Scientist: The target is a DUF960 domain-containing protein from Mycoplasmatota: MMKHKCTFSRSTRYLTRGISETVPLEIQIFMWSEIDKVVVAEQVDYLQVFEFKVKENHIEIEHRQEDPAYKKVHKVKKLNDYISLDQIKVFVIDDIDHSTMLLSSEY

The starting antibody Fv, numbered sequentially along each chain, is: VH: QVQLVQSGAEVKKPGASVKVSCKASGYTSTSFPMHWVRQAPGQRLEWMGWILSSFDETRYSQKFQDRVTITRDTSTTTAYMELSSLRSEDTAVYYCALLLSRSSKNVDEIWGQGTMVTVSS VL: DIVMTQSPDSLAVSLGERATINCKSSQSIVNDKYQVITLAWYQQKPGQPPNLLIYWVSTRASGVPDRFSGSGSGTDFTLTISSLQAEDVAVYYCHQNNYVDYTFGGGTKVEIK

Co-folded model of the target and the binder:
Amino acid sequence: MMKHKCTFSRSTRYLTRGISETVPLEIQIFMWSEIDKVVVAEQVDYLQVFEFKVKENHIEIEHRQEDPAYKKVHKVKKLNDYISLDQIKVFVIDDIDHSTMLLSSEY
Amino acid sequence: QVQLVQSGAEVKKPGASVKVSCKASGYTSTSFPMHWVRQAPGQRLEWMGWILSSFDETRYSQKFQDRVTITRDTSTTTAYMELSSLRSEDTAVYYCALLLSRSSKNVDEIWGQGTMVTVSS
Amino acid sequence: DIVMTQSPDSLAVSLGERATINCKSSQSIVNDKYQVITLAWYQQKPGQPPNLLIYWVSTRASGVPDRFSGSGSGTDFTLTISSLQAEDVAVYYCHQNNYVDYTFGGGTKVEIK
């Protein structure tokens, strides 16, 4: 929703139990930090998507939004804790007075 | 069996800088953020910032961001916190910590022993 | 910013009696669909770093005695020591974060009456 300012306010951020149990803490923090960078860039979608693909020697983390179109792929060393992230998709949704990180399966 | 061992106490003059080290030993768990927290005598705990291990990324508390730099040496499993332009109010015990409060059951938080930094004329 | 307010600042309790410590968050509205509450309680003895007691409001950390319990919801949270022991003399902190920034309460000093 480009007409409404999405802030992903740092003071009102929540996550689901599915995120806390499935996503390693460093990855959770990384995703919030990446959203902070996009908010500085001024044109943010209320829906931010992170998708994980485990490769032979690394993990790809794709961060994207639909409108305006934005995509950034991060390559991260494959750690044992990160293998369970394969094919997982995470949503971060700005609902004006708060934002929530959740698994796509929880939507 | 994970321990965080910090460098020894330091005495500094106002305007100087201090760099405190924190080495993880016996560390076999997943990558966790390394946090720095300080405590002035008789005061509350103050969070200073974190550094991620799997990403080259730091975050600082707004209070300290102009004066603190957190770094790490991945080859030695050591993190560093440097605080510049020291003032007498910076006299405190400085801790490194692996904060795991949101992780699964059976995971403990690990704190370093603390490093006393005294700033005096 | 989230502000954590603890009460009381200090508390004197007889051995074997109950100690109750309160923590209030300036903001945290939790509905039943969402929200892992990241509220934790720490114990700190003189000259030592803090030790985690309770996380996720009510879950005891490994090795923490059963006499420690946490409860609460919304903005109001409580740490209870059901039967105070001599080794429980310490300062207790609540802690909450927004997953990026971290905030501690002001602390509650527990002493033996």

Colleague: The structures are modeled rather than measured, so every effect on binding is a prediction.

Scientist: What does heavy Ser54→Ala do to the interaction with the starting design as the reference?

Colleague: It is predicted to loosen it, so the reference stays. In CDR-H2, serine rests against target Tyr82 and hydrogen-bonds to it and to Glu26. Alanine keeps only the backbone bond to Glu26. Light Tyr99 gains a bond to target Gln28, but that apparently cannot replace the lost side-chain contacts.

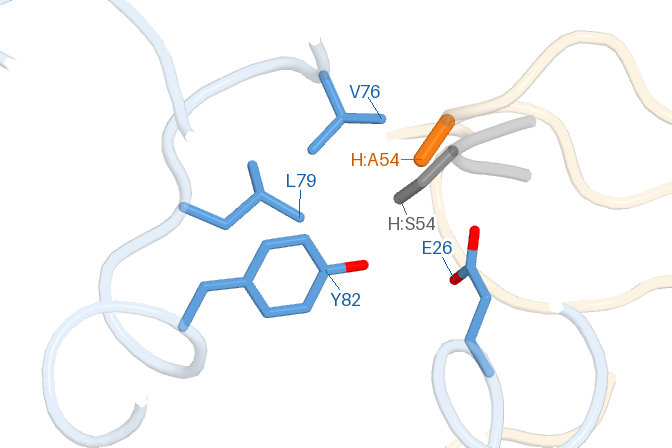
Heavy Ser54→Ala near target Glu26 and Tyr82, with the old side chain gray, the new one orange and target residues blue. Here and below, any dashes link polar atoms that lie close in one sampled model; some don't hold up in repeat predictions, and the text doesn't count them.

Scientist: After heavy Ser31→Gly with heavy Leu52→Val, does binding go down?

Colleague: Yes, predicted binding falls sharply, and both edits are dropped. Heavy Ser31 in CDR-H1 only grazes the target, whereas heavy Leu52 in CDR-H2 lies against target Glu26, Ile29 and Phe30. The variant has no reliable pose. Shortening the leucine may loosen hydrophobic packing, but the two effects cannot be separated.

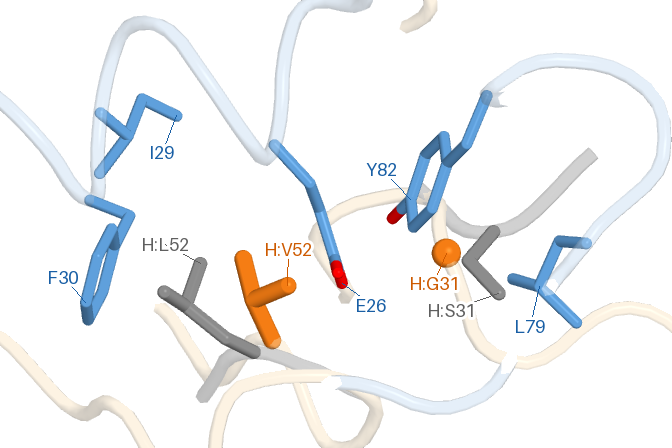
Heavy Ser31→Gly and Leu52→Val, laid onto the reference pose, near target Glu26, Ile29, Phe30 and Tyr82.

Scientist: How does light Ile29→Met fare against the reference?

Colleague: About equally in the prediction, so it is not kept. Either side chain at this CDR-L1 position just brushes target Tyr14. Light Tyr99 adds contacts with target Leu25 and Gln28, without evident benefit.

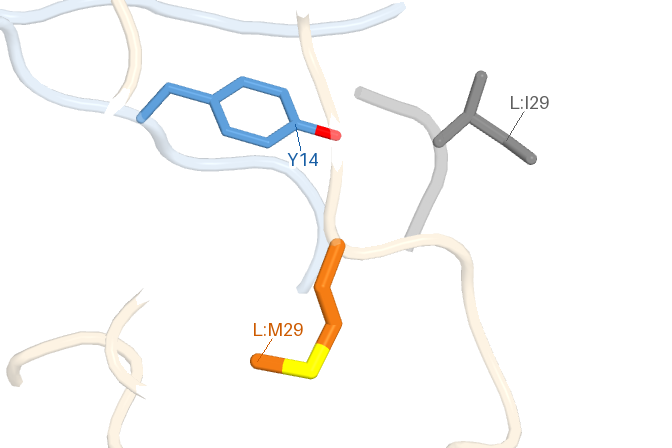
Light Ile29→Met near target Tyr14, with the old binder laid onto the new pose.

Scientist: Is the effect of heavy Ser53→Thr on affinity positive, negative or null?

Colleague: Null, as computed, and serine stays. Both residues hydrogen-bond to target Glu26 through backbone and side chain. Threonine preserves the hydroxyl, and its extra methyl seems to add nothing at this spot in CDR-H2.

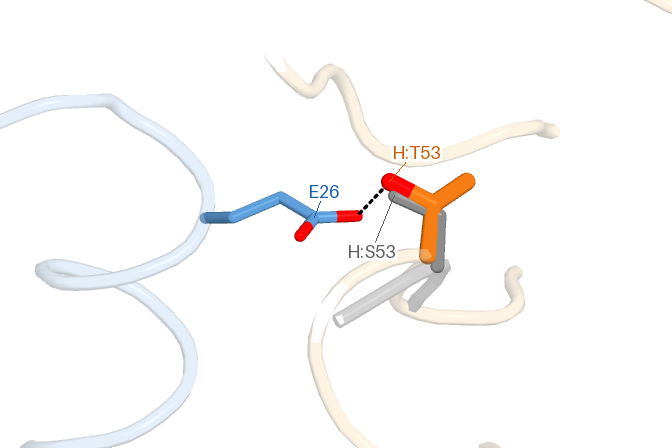
Heavy Ser53→Thr beside target Glu26.

Scientist: Might light Tyr99→Gly be expected to bind more poorly?

Colleague: Yes, much poorer binding is expected, and the edit is discarded. This CDR-L3 tyrosine nestles against target Tyr14, Leu15 and Trp32. With glycine, the complex cannot be modeled with confidence. The ring probably anchors the light chain on that hydrophobic patch, and glycine may also make the loop floppier.

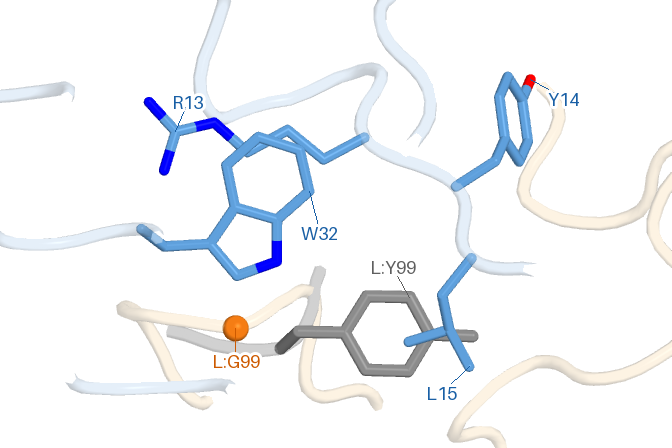
Light Tyr99→Gly near target Arg13, Tyr14, Leu15 and Trp32.

Scientist: What does light Ser28→Thr do to the interaction?

Colleague: Nothing notable is predicted, so the reference stands. This CDR-L1 serine skims target Tyr14, and threonine also skims Ser11 and Thr12. Light Tyr99 picks up target Leu25 and Ile29, but these additions appear to count for little.

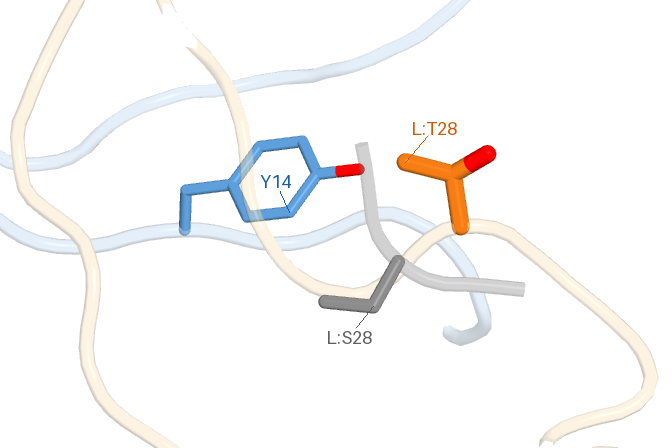
Light Ser28→Thr beside target Tyr14.

Scientist: And with light Ser28→Phe, does binding drop?

Colleague: No, it stays level in the model, and serine remains. The glancing contact with target Tyr14 becomes a backbone hydrogen bond, and light Tyr99 reaches target Leu25. The new ring finds no steady packing, which suggests a tolerant position at the rim.

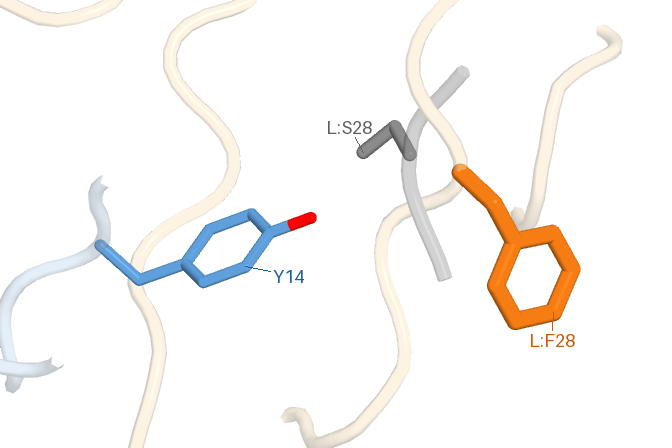
Light Ser28→Phe beside target Tyr14.

Scientist: How does heavy Ser54→Gly with light Tyr99→Gly compare?

Colleague: It is predicted to fare far worse, and neither edit is kept. The pair removes the hydroxyl that bonds to target Glu26 and Tyr82 and the ring that meets Tyr14, Leu15 and Trp32. No dependable pose emerges. The light edit does that by itself, so the heavy glycine's share is unknown.

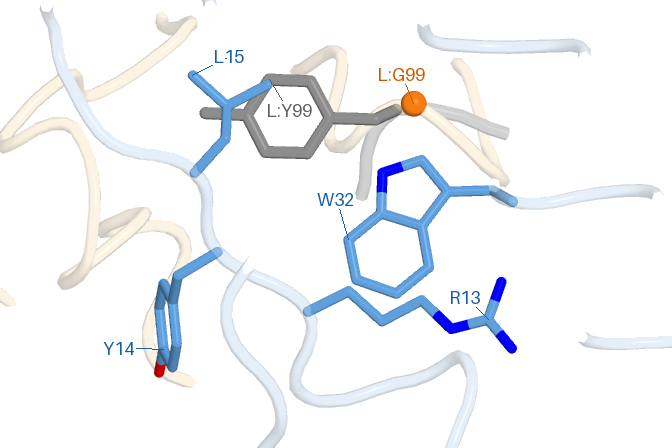
Light Tyr99→Gly, laid onto the reference pose, near target Tyr14, Leu15 and Trp32.

Scientist: Which way do heavy Pro33→Arg and heavy Leu52→Trp together move affinity?

Colleague: The computed effect is strongly negative, so both are set aside. Heavy Pro33 in CDR-H1 sits against target Leu25, Glu26 and Ile29, and heavy Leu52 covers Glu26, Ile29 and Phe30 on the same helix. The variant's placement is uncertain. Bulky replacements may crowd this close fit, though neither can be singled out.

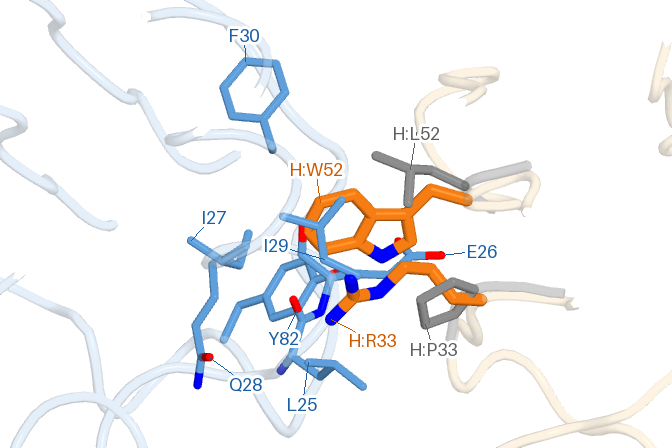
Heavy Pro33→Arg and Leu52→Trp, laid onto the reference pose, near target Leu25, Glu26, Ile29 and Phe30.

Scientist: Should heavy Glu57→Ser bind more poorly?

Colleague: No, similar binding is expected, and glutamate stays. In CDR-H2 it hydrogen-bonds to target Ser33 and forms a salt bridge with Lys37, but lies near the like-charged Glu34. Serine merely brushes Ser33, and heavy Arg59 also loses its bridge to target Asp36. Relief from repulsion, with a little added light-chain packing, may offset those losses.

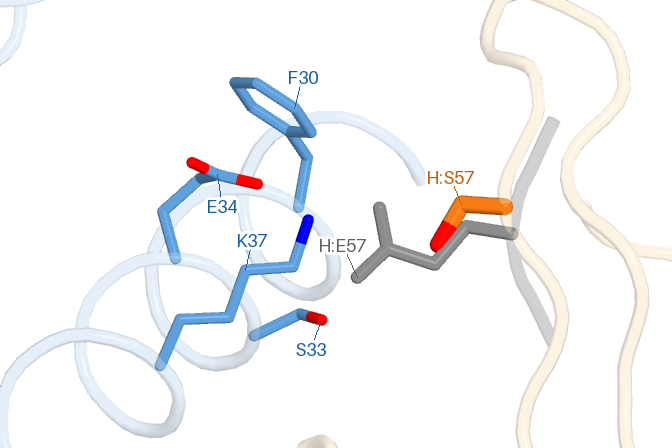
Heavy Glu57→Ser near target Ser33, Glu34 and Lys37.

Scientist: What does heavy Arg59→Asn do to the interaction?

Colleague: The modeled interaction holds, and the reference is unchanged. This CDR-H2 arginine bridges to target Asp36 while pressing against the positively charged Arg10. Asparagine loses the bridge and only grazes Arg10. Again, attraction and repulsion may roughly cancel.

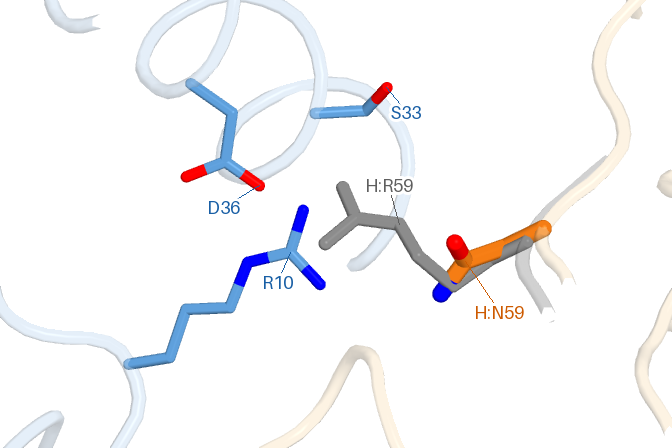
Heavy Arg59→Asn near target Arg10, Ser33 and Asp36.

Scientist: With heavy Pro33→Val and light Val36→Pro, does binding go down?

Colleague: No, predicted binding rises greatly, and this becomes the reference. Heavy Val33 keeps proline's contacts with target Glu26 and Ile29 but gives up Leu25. In CDR-L1, light Val36 lies against target Leu15 and Arg17, with a backbone bond to Leu15, whereas proline makes no lasting contact. Meanwhile, heavy Ser29 gains a backbone bond to target Asn80, and heavy Ser31 meets Glu26 and bonds through its backbone to Asp81.

Scientist: How can that be, when both edited positions lose contacts?

Colleague: Their own contacts don't explain it. Proline restricts the backbone, so removing one and introducing another may reshape the loops and reseat CDR-H1. Neither edit can take the credit alone.

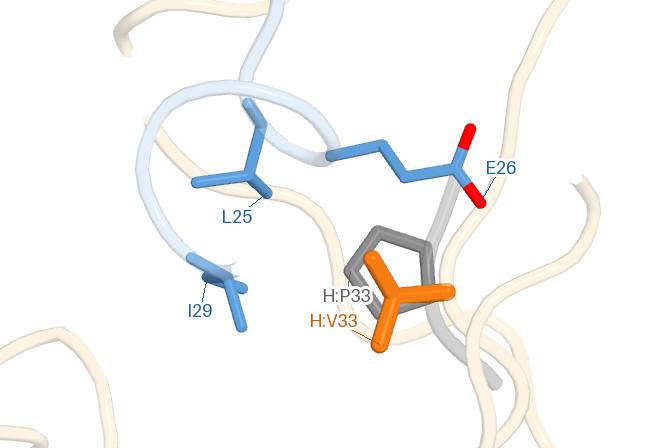
Heavy Pro33→Val near target Leu25, Glu26 and Ile29.

Scientist: How does heavy Ser54→Tyr fare against this reference?

Colleague: Better, by prediction, and it is carried forward. Serine's side-chain bonds to target Glu26 and Tyr82 go, but the backbone bond to Glu26 remains. The ring settles among target Ile27, Val76, Lys77, Leu79 and Tyr82, and its hydroxyl bonds to the Lys77 backbone. Heavy Ser31 now hydrogen-bonds to Glu26, while the previous round's CDR-H1 gains disappear. Tyrosine seems to fill a largely hydrophobic pocket that serine only borders and alanine leaves empty.

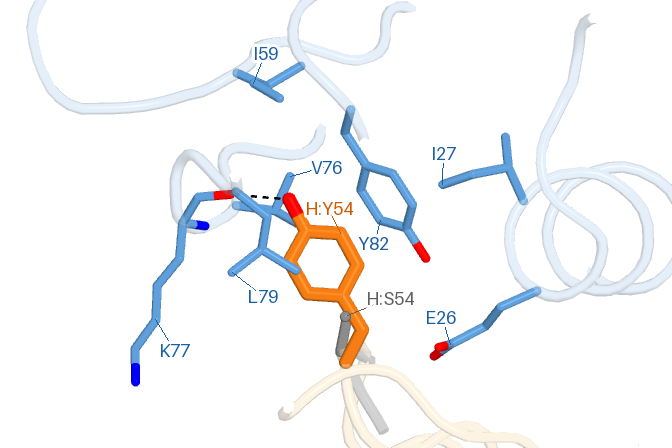
Heavy Ser54→Tyr among target Glu26, Ile27, Val76, Lys77, Leu79 and Tyr82.

Scientist: Is the effect of light Ile37→Asn positive, negative or null?

Colleague: Null in the prediction, so isoleucine stays. From CDR-L1 it leans on target Arg13, Tyr14 and Trp32, while asparagine has no stable contact. Light Tyr99 gains target Arg13 but loses Leu25, Gln28 and Ile29. The contacts don't explain why so much loss costs so little.

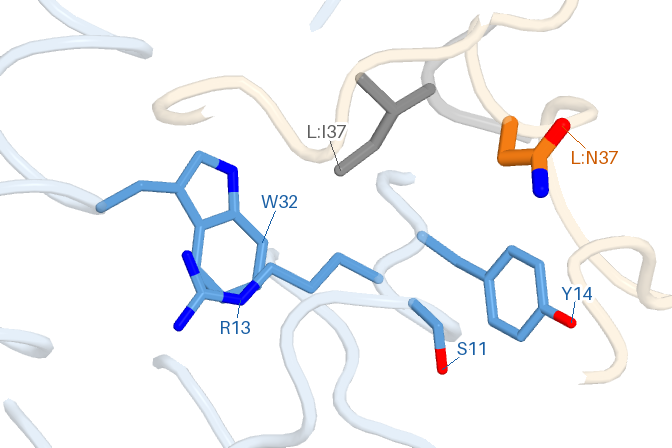
Light Ile37→Asn near target Arg13, Tyr14 and Trp32.

Scientist: Might heavy Ser31→His with heavy Tyr54→Val bind more poorly?

Colleague: Yes, far poorer binding is expected, and the reference stands. Histidine retains serine's hydrogen bonds to target Glu26 and Tyr82 and adds contact with Leu79. Valine touches target Glu26, Val76 and Tyr82, but loses Ile27, Lys77 and Leu79, along with the bond to the Lys77 backbone. An underfilled pocket is a plausible cause, although the histidine may contribute too.

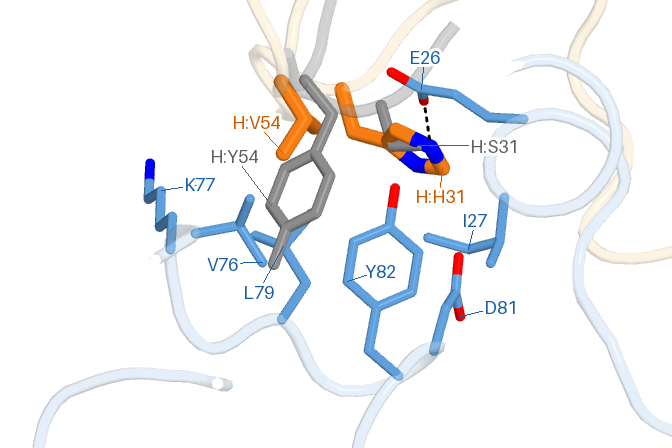
Heavy Ser31→His and Tyr54→Val near target Glu26, Ile27, Val76, Lys77, Leu79 and Tyr82.

Scientist: What does light Val100→Thr do to the interaction?

Colleague: It is predicted to tighten it, and the edit is kept. This CDR-L3 valine rests on target Trp32. Threonine, similar in shape, holds that contact, adds Ser33 and hydrogen-bonds to Asp36. Some packing shifts elsewhere, and light Asp101 comes close to the like-charged target Asp36. Still, a hydroxyl appears to suit this boundary between aromatic and polar surface.

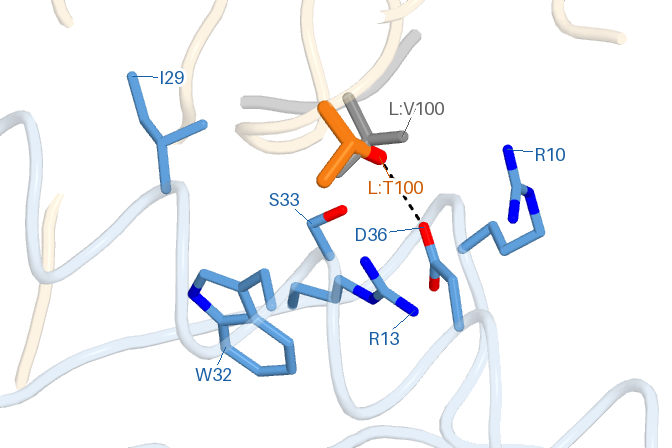
Light Val100→Thr near target Trp32, Ser33 and Asp36.

Scientist: Which design is best overall?

Colleague: The one carrying heavy Pro33→Val, heavy Ser54→Tyr, light Val36→Pro and light Val100→Thr. It has a confidently modeled interface and is predicted to bind far better than the start. Its sequence is: VH: QVQLVQSGAEVKKPGASVKVSCKASGYTSTSFVMHWVRQAPGQRLEWMGWILSYFDETRYSQKFQDRVTITRDTSTTTAYMELSSLRSEDTAVYYCALLLSRSSKNVDEIWGQGTMVTVSS VL: DIVMTQSPDSLAVSLGERATINCKSSQSIVNDKYQPITLAWYQQKPGQPPNLLIYWVSTRASGVPDRFSGSGSGTDFTLTISSLQAEDVAVYYCHQNNYTDYTFGGGTKVEIK

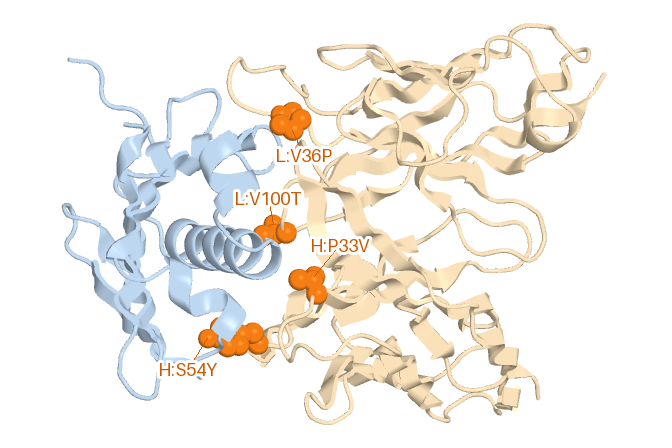
The whole final complex, with the target pale blue, the binder pale orange and side chains that differ from the start as orange spheres.

Scientist: So what does this target want from a binder?

Colleague: The predictions favor hydrogen bonds to target Glu26 from heavy positions 31, 53 and 54, surrounded by hydrophobic packing. Heavy Val33, Trp50 and Leu52 cover target Ile29, and heavy Phe55 meets Ile27 and Phe30. Heavy position 54 does best with tyrosine, which fills the pocket by target Val76, Leu79 and Tyr82 and bonds to the Lys77 backbone.

On the light chain, they favor the Tyr99 ring against target Leu15 and Trp32, and a small hydroxyl-bearing residue at position 100 facing target Asp36. Heavy Val33 and light Pro36 are supported only as a pair. The substitutions at light positions 28, 29 and 37 and heavy positions 57 and 59 make little predicted difference.

The predictions argue against stripping the ring from light Tyr99, shrinking heavy position 54, or enlarging heavy positions 33 and 52 together. They also call for caution in shortening heavy Leu52, though that edit never appears alone.